# Shaping a minibinder against FdhD

A leucine at the start of a helix, flanked by a serine and a glutamate, marks this site on the bacterial formate dehydrogenase accessory sulfurtransferase FdhD. A 66-residue minibinder covers it with its second and third helices.

Target sequence: MSGNAGFDCAVLAAVPEAVRARQSLFQATGGTHAAALFDARGKLLAVREDVGRHNALDKVIGYALLAGLEMAELGVFLSGRASLELIVKAARARIPVVLAVSAPTEAAIKLAEKTEITLAGFAREKSFTIYAGANRIDCSACGTTLINTPL

Starting binder: QTFEEVVEKMEKVLKNGGDAEEMYELIEEFEKLVEKNPEEAEKYFDRAMKVLLGFFSKEFKERFLQ

Backbone model:
Amino acid sequence: MSGNAGFDCAVLAAVPEAVRARQSLFQATGGTHAAALFDARGKLLAVREDVGRHNALDKVIGYALLAGLEMAELGVFLSGRASLELIVKAARARIPVVLAVSAPTEAAIKLAEKTEITLAGFAREKSFTIYAGANRIDCSACGTTLINTPL
Amino acid sequence: QTFEEVVEKMEKVLKNGGDAEEMYELIEEFEKLVEKNPEEAEKYFDRAMKVLLGFFSKEFKERFLQ
């Protein structure tokens, strides 16, 4: 693993609610997807919304590039499913952690494994499922009570 | 469609400069094939990924670095 910073599992478990809190007024209108960049302490560096899920990701990556952020130290949150193209984009941007609300596709898991991206899904209600890259997630402080078993 | 057919179409989109929507449709088809036959997917996965990395690198440069 070339990444040196781990992400605390409690920090990751809290990200979905933090993103939702930043969107509460806009979500009253419904129908959007969100992407957010967060650091190892769970601070949200950017939140973007779009009707298209791949557009939301493009917006946060574009922001990070223009702002000069070091994406190799960040994670990205996706409010929907982590599909193959989203992992391709994360790999290209060198983002090491992808956290998504829904289950990833089989192709996305396979790519995350090949590119050593940490991939977590079903990230809601302060828990999540790890599909790839468990070594980047540190659960020593909270144990595994926040980790669901994939089925 | 077969894996070979989908990946060949992906390669043509990259080579001929097709739009992102065309590539997203092919990605969805590729994902369906992977779900249906994950063992056969191994034969095509690296080839498909090389195309996709190339395509989205080119698209990104055009959108954000010009």
């Amino acid at each position: 693993m070339s990444g040196n910073a781990g992400f605390d599992c409690a920090v990751l478990a809290a990200v979905p609610e933090a993103v939702r809190a930043r969107q509460s007024l806009f979500q009253a209108t419904g129908g959007t997807h969100a992407a957010a960049l967060f650091d190892a302490r769970g601070k949200l560096l950017a939140v973007r919304e779009d009707v298209g899920r791949h557009n939301a990701l493009d917006k946060v990556i574009g922001y990070a590039l223009l702002a000069g952020l070091e994406m190799a130290e960040l994670g990205v949150f996706l409010s929907g499913r982590a599909s193959l193209e989203l992992i391709v984009k994360a790999a290209r941007a060198r983002i090491p952690v992808v956290l998504a609300v829904s289950a990833p596709t089989e192709a996305a898991i396979k790519l995350a494994e090949k590119t050593e991206i940490t991939l977590a899904g079903f990230a809601r209600e302060k828990s999540f499922t790890i599909y790839a890259g468990a070594n980047r997630i540190d659960c020593s402080a909270c144990g595994t009570t926040l980790i669901n078993t994939p089925l | 469609q077969t894996f070979e057919e989908v990946v060949e179409k992906m390669e043509k989109v990259l080579k001929n400069g097709g739009d992102a929507e065309e590539m997203y449709e092919l990605i969805e088809e590729f994902e369906k094939l992977v779900e249906k036959n994950p063992e056969e997917a191994e034969k095509y996965f690296d080839r498909a990924m090389k195309v996709l990395l190339g395509f989205f690198s080119k698209e990104f440069k055009e959108r954000f670095l010009q």

All structures and outcomes here are model predictions, and none comes from an experiment. Swapped residues always belong to the binder, and the residues they touch belong to the target.

## Round 1

Glu35 forms a salt bridge with Arg81 and touches Glu106, while Phe45 rests on Ala107, Lys110, Leu111 and Lys114. Would the E35S+F45Y variant be expected to bind less well than the starting design?

No, comparable binding is predicted, so the starting design remains the running best. Ser35 loses both contacts and Tyr45 leaves Leu111, but a ring still covers that helix, which may be enough.

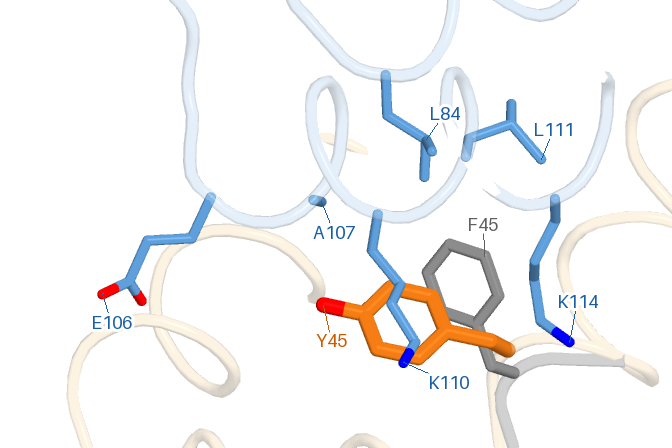
F45Y near Ala107, Lys110, Leu111 and Lys114, with the old side chain gray, the new one orange and target residues blue. In every panel, a dashed line is a polar contact in that particular model; the text follows the consensus of the predictions, so the two can differ.

## Round 2

Ile27 touches Leu84, and Glu59 has no lasting partner. Is I27T+E59Y favourable or unfavourable for predicted binding?

Favourable, as modelled, and both swaps join the running best. Thr27 reaches Leu84 and Glu85, Tyr59 lies against Asp58 and hydrogen-bonds to it, and binder Glu28 gains a salt bridge with Arg53. Replacing an acid near Asp58 plausibly helps, though neither swap is tested alone.

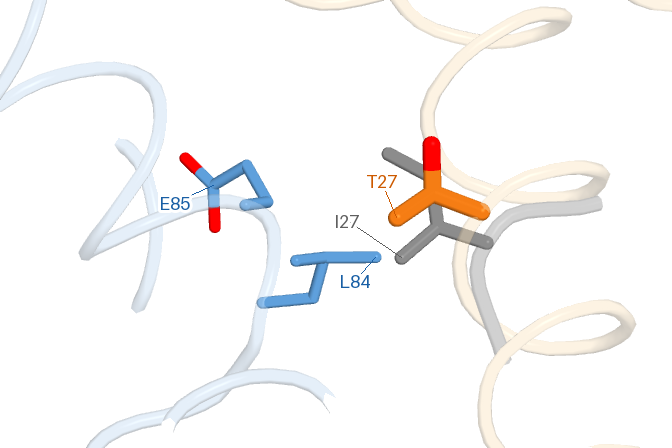
I27T beside target Leu84 and Glu85.

## Round 3

Tyr24 touches His54 and Glu85 and hydrogen-bonds to Lys89, while Phe45 covers the helix around Leu111. Is Y24N+F45Q predicted to strengthen, weaken or preserve binding?

It weakens it greatly, by this estimate. Asn24 keeps only Glu85, Gln45 keeps only Lys110, and binder Glu42 loses its salt bridge. Removing the nonpolar cover at position 45 is a likely contributor.

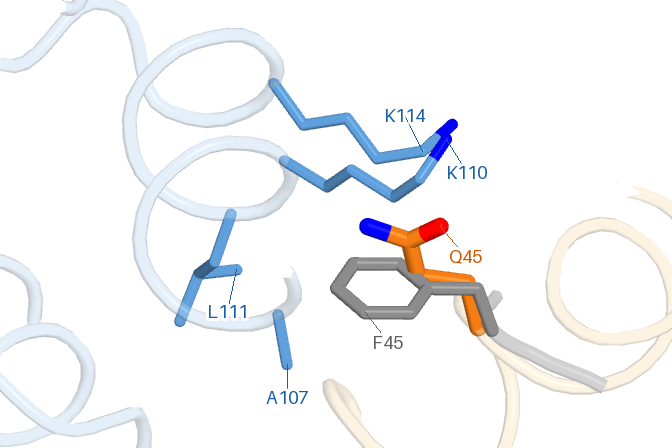
F45Q beside target Ala107, Lys110, Leu111 and Lys114.

## Round 4

Glu31 hydrogen-bonds to Thr105 and the Leu84 backbone, and Phe56 lies across Glu85, Val88 and Lys89. Would E31G+F56S outcompete the running best?

No, it is predicted to lose badly. No reliable bound arrangement emerges, perhaps because glycine cannot supply those bonds and serine cannot fill the ring's space.

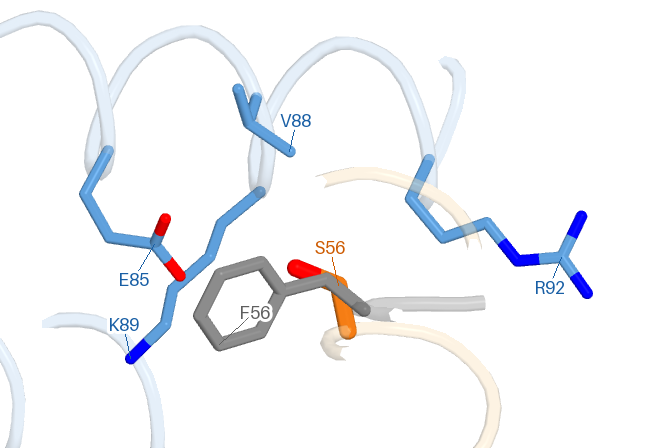
F56S near target Glu85, Val88, Lys89 and Arg92.

## Round 5

Glu42 pairs with Lys110, and Tyr59 bonds to Asp58. If built, would E42W+Y59E beat the running best?

Probably not; it is expected to fall far short. Trp42 touches Lys110 without balancing its charge, and Glu59 puts an acid beside Asp58. Lost attraction and added repulsion could both contribute.

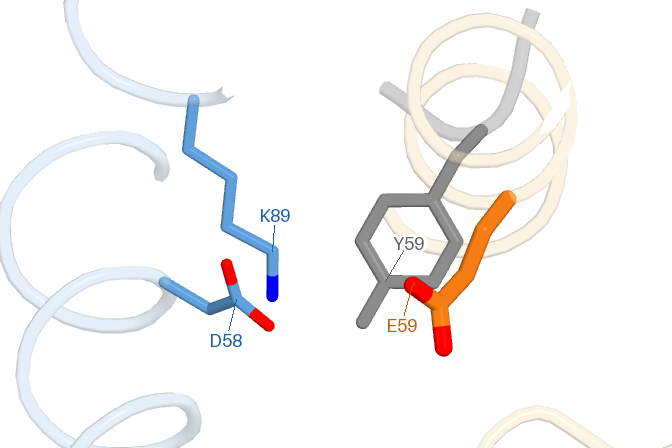
Y59E near target Asp58 and Lys89.

## Round 6

Val34 touches Glu106 and Ala107, while Phe60 sits among Ile61, Lys89 and Arg92. Is complex formation favoured or disfavoured by V34Y+F60W?

Neither, as modelled, so the swaps are not kept. Tyr34 adds Lys110, and Trp60 adds target Leu65, Ala93 and a hydrogen bond to Asp58. Losses elsewhere, including binder Tyr59's bond to Asp58, may offset these gains.

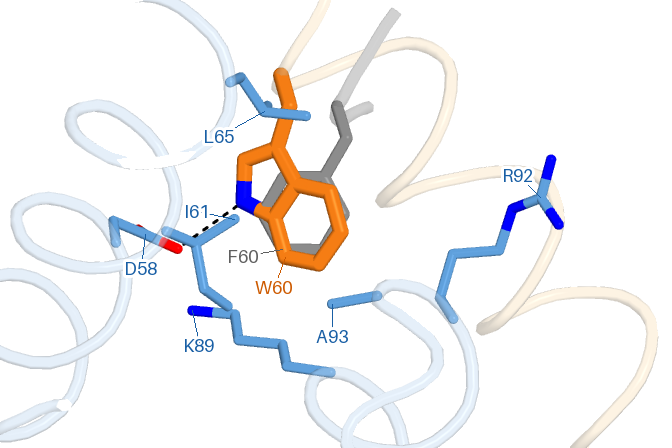
F60W among target Asp58, Ile61, Leu65, Lys89, Arg92 and Ala93.

## Round 7

Phe30 and Leu52 both press against Leu84, and Leu52 also meets Val88. Would F30L+L52R be expected to bind less well than the running best?

Yes, much weaker binding is predicted, and the binder's placement becomes uncertain. A charge in this nonpolar patch is probably costly, and the smaller Leu30 may loosen the fit.

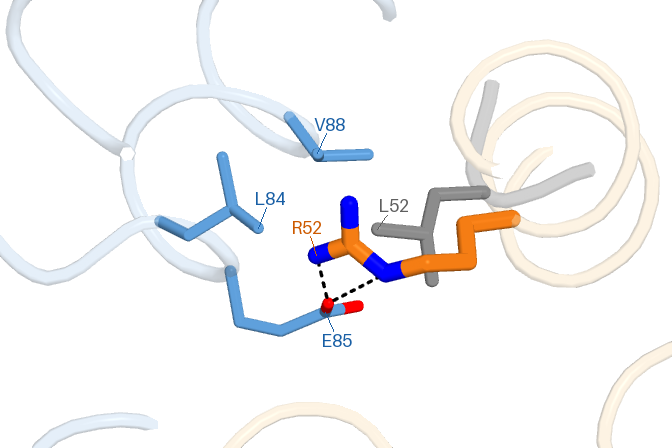
L52R near target Leu84, Glu85 and Val88.

## Round 8

Glu31 nestles against Ser83, Leu84 and Thr105, while binder Leu65 only grazes the target's own Leu65. Is E31K+L65K favourable or unfavourable?

Strongly unfavourable, by prediction, with no dependable complex. Suspicion falls on Lys31, whose side chain cannot accept hydrogen bonds as glutamate does.

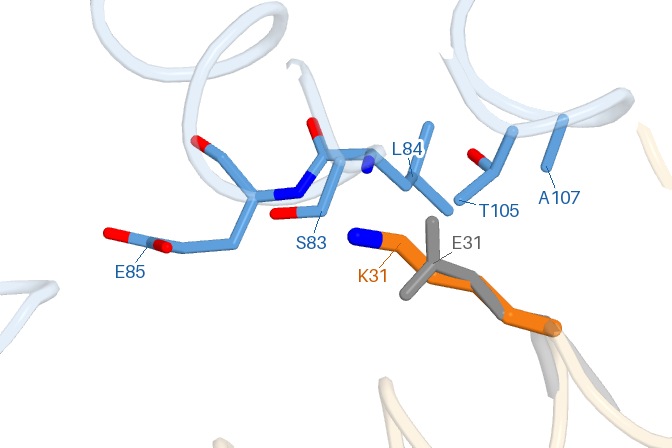
E31K, overlaid on the earlier pose, near target Ser83, Leu84 and Thr105.

## Round 9

Glu31 holds the Leu84 backbone and Thr105, and Phe56 covers Val88 and its neighbours. What is the best estimate of how E31Y+F56D affects binding?

It weakens it sharply, by this estimate, leaving no trustworthy contacts to inspect. Tyrosine may be too bulky for the polar niche, and aspartate would bring an acid near target Glu85.

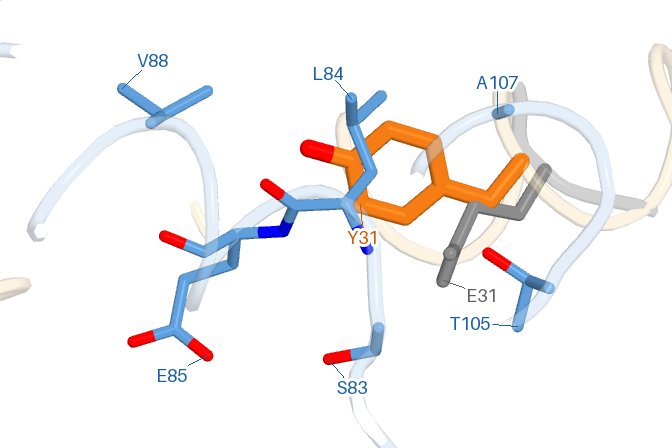
E31Y, overlaid on the earlier pose, near target Ser83, Leu84, Glu85 and Thr105.

## Round 10

Glu31 bonds to Leu84 and Thr105, and Glu42 pairs with Lys110. Would E31L+E42R outcompete the running best?

No, it is expected to lose heavily, and no convincing placement appears. Leucine's side chain cannot hydrogen-bond, and arginine would presumably repel Lys110.

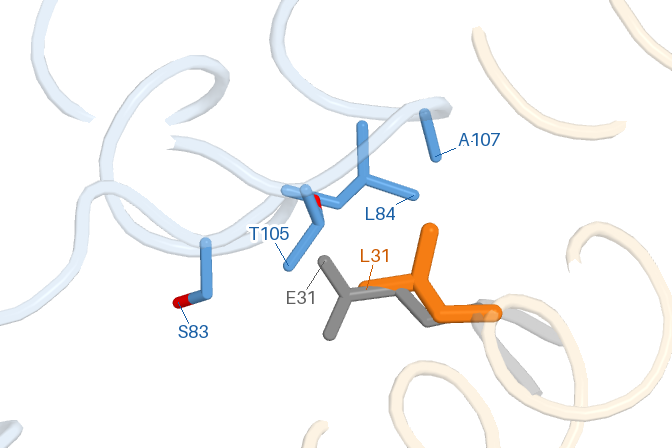
E31L, overlaid on the earlier pose, near target Ser83, Leu84, Thr105 and Ala107.

## Round 11

Tyr24 meets His54, Glu85 and Lys89, and Tyr59 meets Asp58. Assuming Y24W+Y59W were built, would it beat the running best?

Probably not; its predicted binding is far poorer. Trp24 retains only Glu85, Trp59 touches Asp58 and Lys89, and both tyrosine hydrogen bonds disappear, along with binder Glu28's salt bridge. The larger rings may fit poorly, though these losses do not fully explain so large a drop.

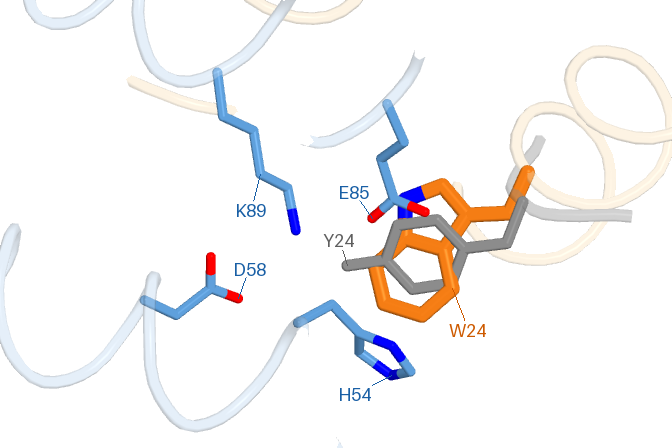
Y24W near target His54, Asp58, Glu85 and Lys89.

## Round 12

Glu35 hydrogen-bonds to the Glu106 backbone, and Tyr59 to Asp58. Is complex formation favoured or disfavoured by E35N+Y59A?

Heavily disfavoured, as modelled. Asn35 merely brushes Glu106, and Ala59 has no stable contact. Since serine at 35 is tolerated in round 1, the missing tyrosine is the likelier cause.

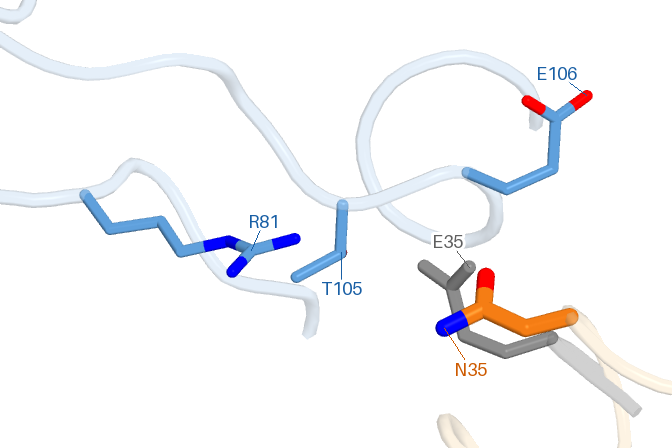
E35N near target Arg81, Thr105 and Glu106.

## Round 13

Leu53 leans on Arg92, and Phe56 on Glu85, Val88 and Lys89. Would the L53Y+F56K variant be expected to bind less well than the running best?

Yes, far weaker binding is predicted. Tyr53 meets Val88 and Lys56 forms a salt bridge with Glu85, but binder Tyr59 lets go of Asp58. The new charge pair apparently cannot make up for disturbed packing along the third helix.

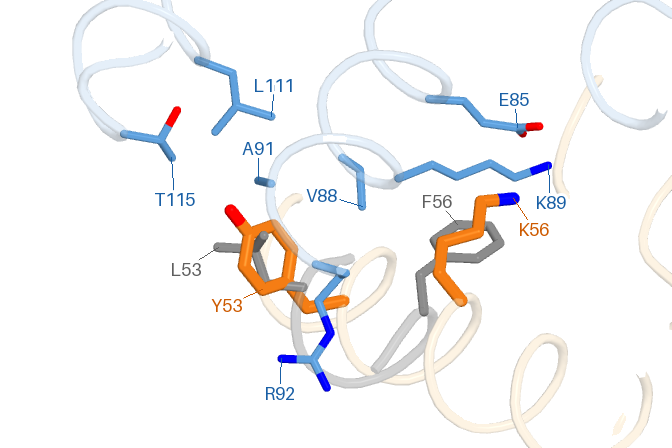
L53Y+F56K near target Glu85, Val88, Lys89 and Arg92.

## Round 14

Glu28 pairs with Arg53, and Ser57 touches Arg92. Is E28D+S57G favourable or unfavourable for predicted binding?

Favourable, as computed, and both swaps enter the running best. Asp28 keeps the salt bridge with a shorter side chain, while Gly57 hardly reaches Arg92. These contacts do not explain the gain.

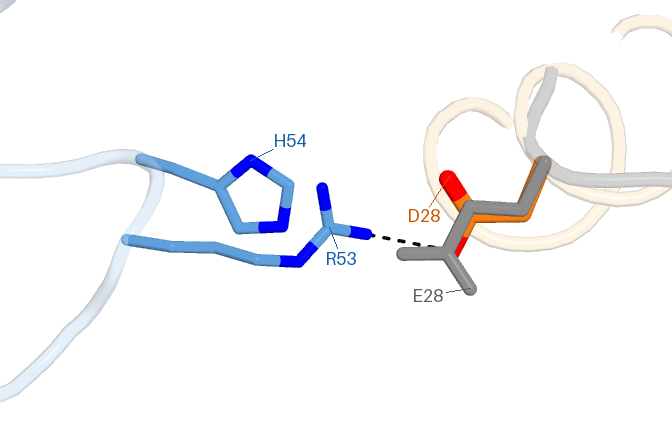
E28D near target Arg53 and His54.

## Round 15

Val13, in the first helix, has no regular target contact, while Phe60 meets Ile61, Lys89 and Arg92. Is V13I+F60L predicted to strengthen, weaken or preserve binding?

It preserves it, by this estimate, and the running best stands. Ile13 stays off the interface and Leu60 keeps Ile61 and Lys89, suggesting that position 60 can do without a ring.

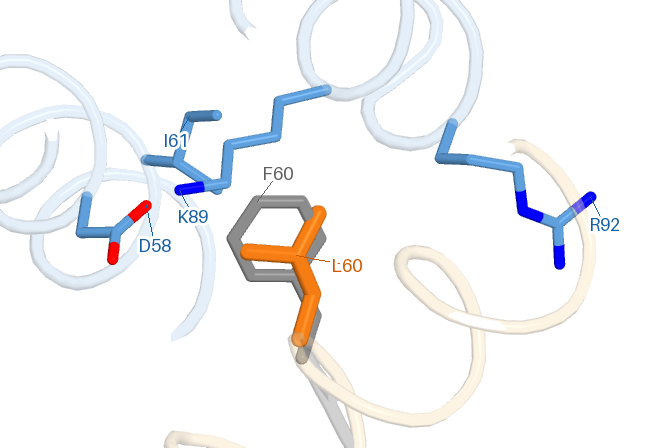
F60L near target Asp58, Ile61, Lys89 and Arg92.

## Round 16

Glu31 touches Ser83 and bonds to Leu84 and Thr105, while Gly57 skims Arg92. Would E31D+G57W outcompete the running best?

No, it is predicted to lose. Asp31 keeps the hydrogen bonds but misses Ser83. Trp57 rests on Arg92, which loses a bond to binder Leu53's backbone. Either shorter reach or added bulk could be responsible.

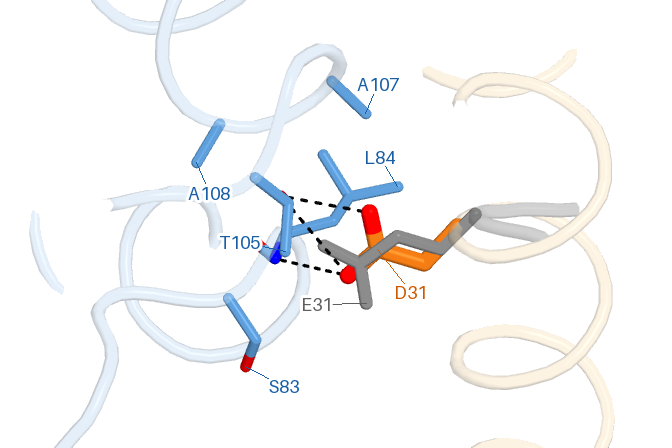
E31D near target Ser83, Leu84 and Thr105.

## Round 17

Glu35 pairs with Arg81 and bonds to the Glu106 backbone, while Phe64 covers target Gly62 and Leu65. If built, would E35H+F64Q beat the running best?

Probably not; it is expected to fall short. His35 hydrogen-bonds to Glu106 but drops Arg81, and Gln64 scarcely meets the target. Since that salt bridge seems dispensable in round 1, lost nonpolar contact at 64 may matter more.

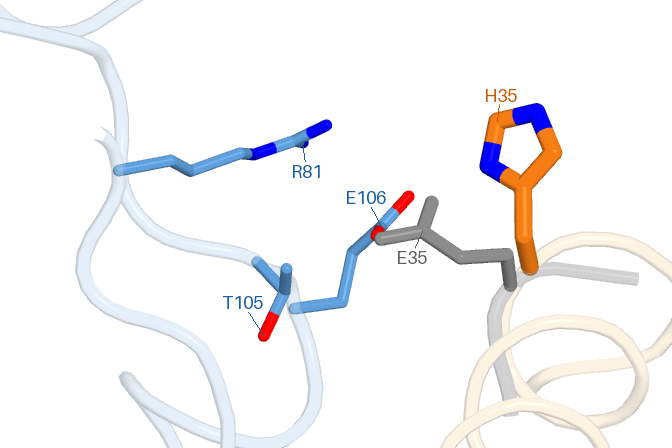
E35H near target Arg81, Thr105 and Glu106.

## Round 18

Tyr24 contacts His54, Glu85 and Lys89, and Asp28 pairs with Arg53. Is complex formation favoured or disfavoured by Y24T+D28Y?

Neither, as modelled, and the running best is unchanged. Tyr28 finds no partner, but Thr24 hydrogen-bonds to Glu85 and binder Arg63 to Asn55, which may compensate.

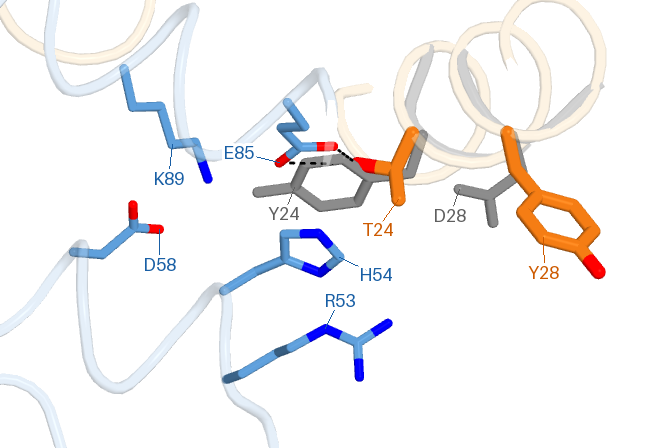
Y24T+D28Y near target Arg53, His54, Glu85 and Lys89.

## Round 19

Tyr24 bonds to Lys89 beside His54 and Glu85, and Arg63 pairs with Asp58. Would Y24R+R63Q be expected to bind less well than the running best?

No, comparable binding is predicted, and neither swap is kept. Arg24 forms a salt bridge with Glu85, though it sits near the like-charged Lys89. That bridge may offset those lost at binder positions 63 and 28.

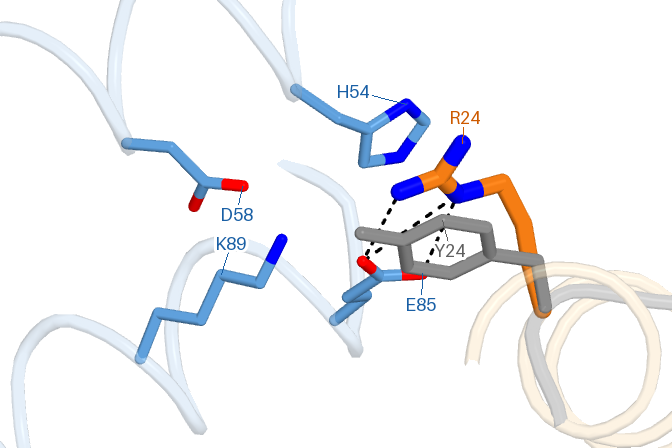
Y24R near target His54, Asp58, Glu85 and Lys89.

## Which design comes out best?

The overall best carries I27T+E28D+S57G+E59Y, from rounds 2 and 14. It is predicted to bind far better than the start, with a confidently modelled interface.

Final binder: QTFEEVVEKMEKVLKNGGDAEEMYELTDEFEKLVEKNPEEAEKYFDRAMKVLLGFFGKYFKERFLQ

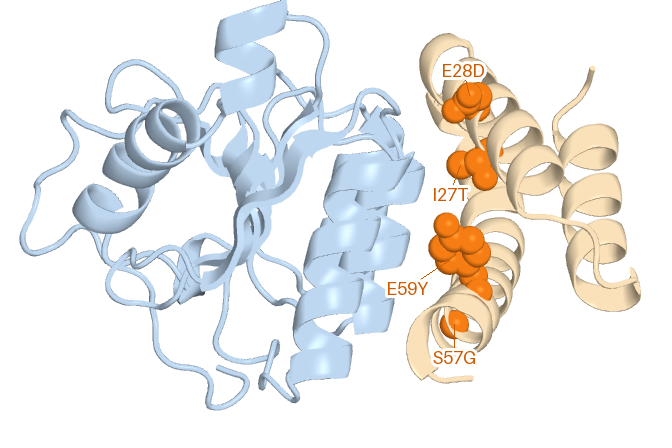
The final complex, with the target pale blue, the binder pale orange and side chains that differ from the start as orange spheres.

## What does this target want from a binder?

Because the swaps come in pairs, each position's role is an inference. The predictions favour glutamate at binder position 31, bonding to the target's Leu84 backbone and Thr105. They also favour nonpolar cover: Phe30 and Leu52 on Leu84, Phe56 on Val88, an aromatic ring at 45 along the Lys110 helix, and Phe64 on Gly62. Tyrosine at 59 suits target Asp58, and an acid at 42 suits Lys110. Thr27, Asp28 and Gly57 belong to the favoured pairs, though their separate contributions are unknown.

Binder positions 24, 28, 34, 35 and 63 allow some variation, and 60 accepts smaller or larger hydrophobic side chains. The predictions argue against replacing Glu31, putting charged or small polar residues in the nonpolar cover, and facing target Asp58 or Lys110 with a like charge.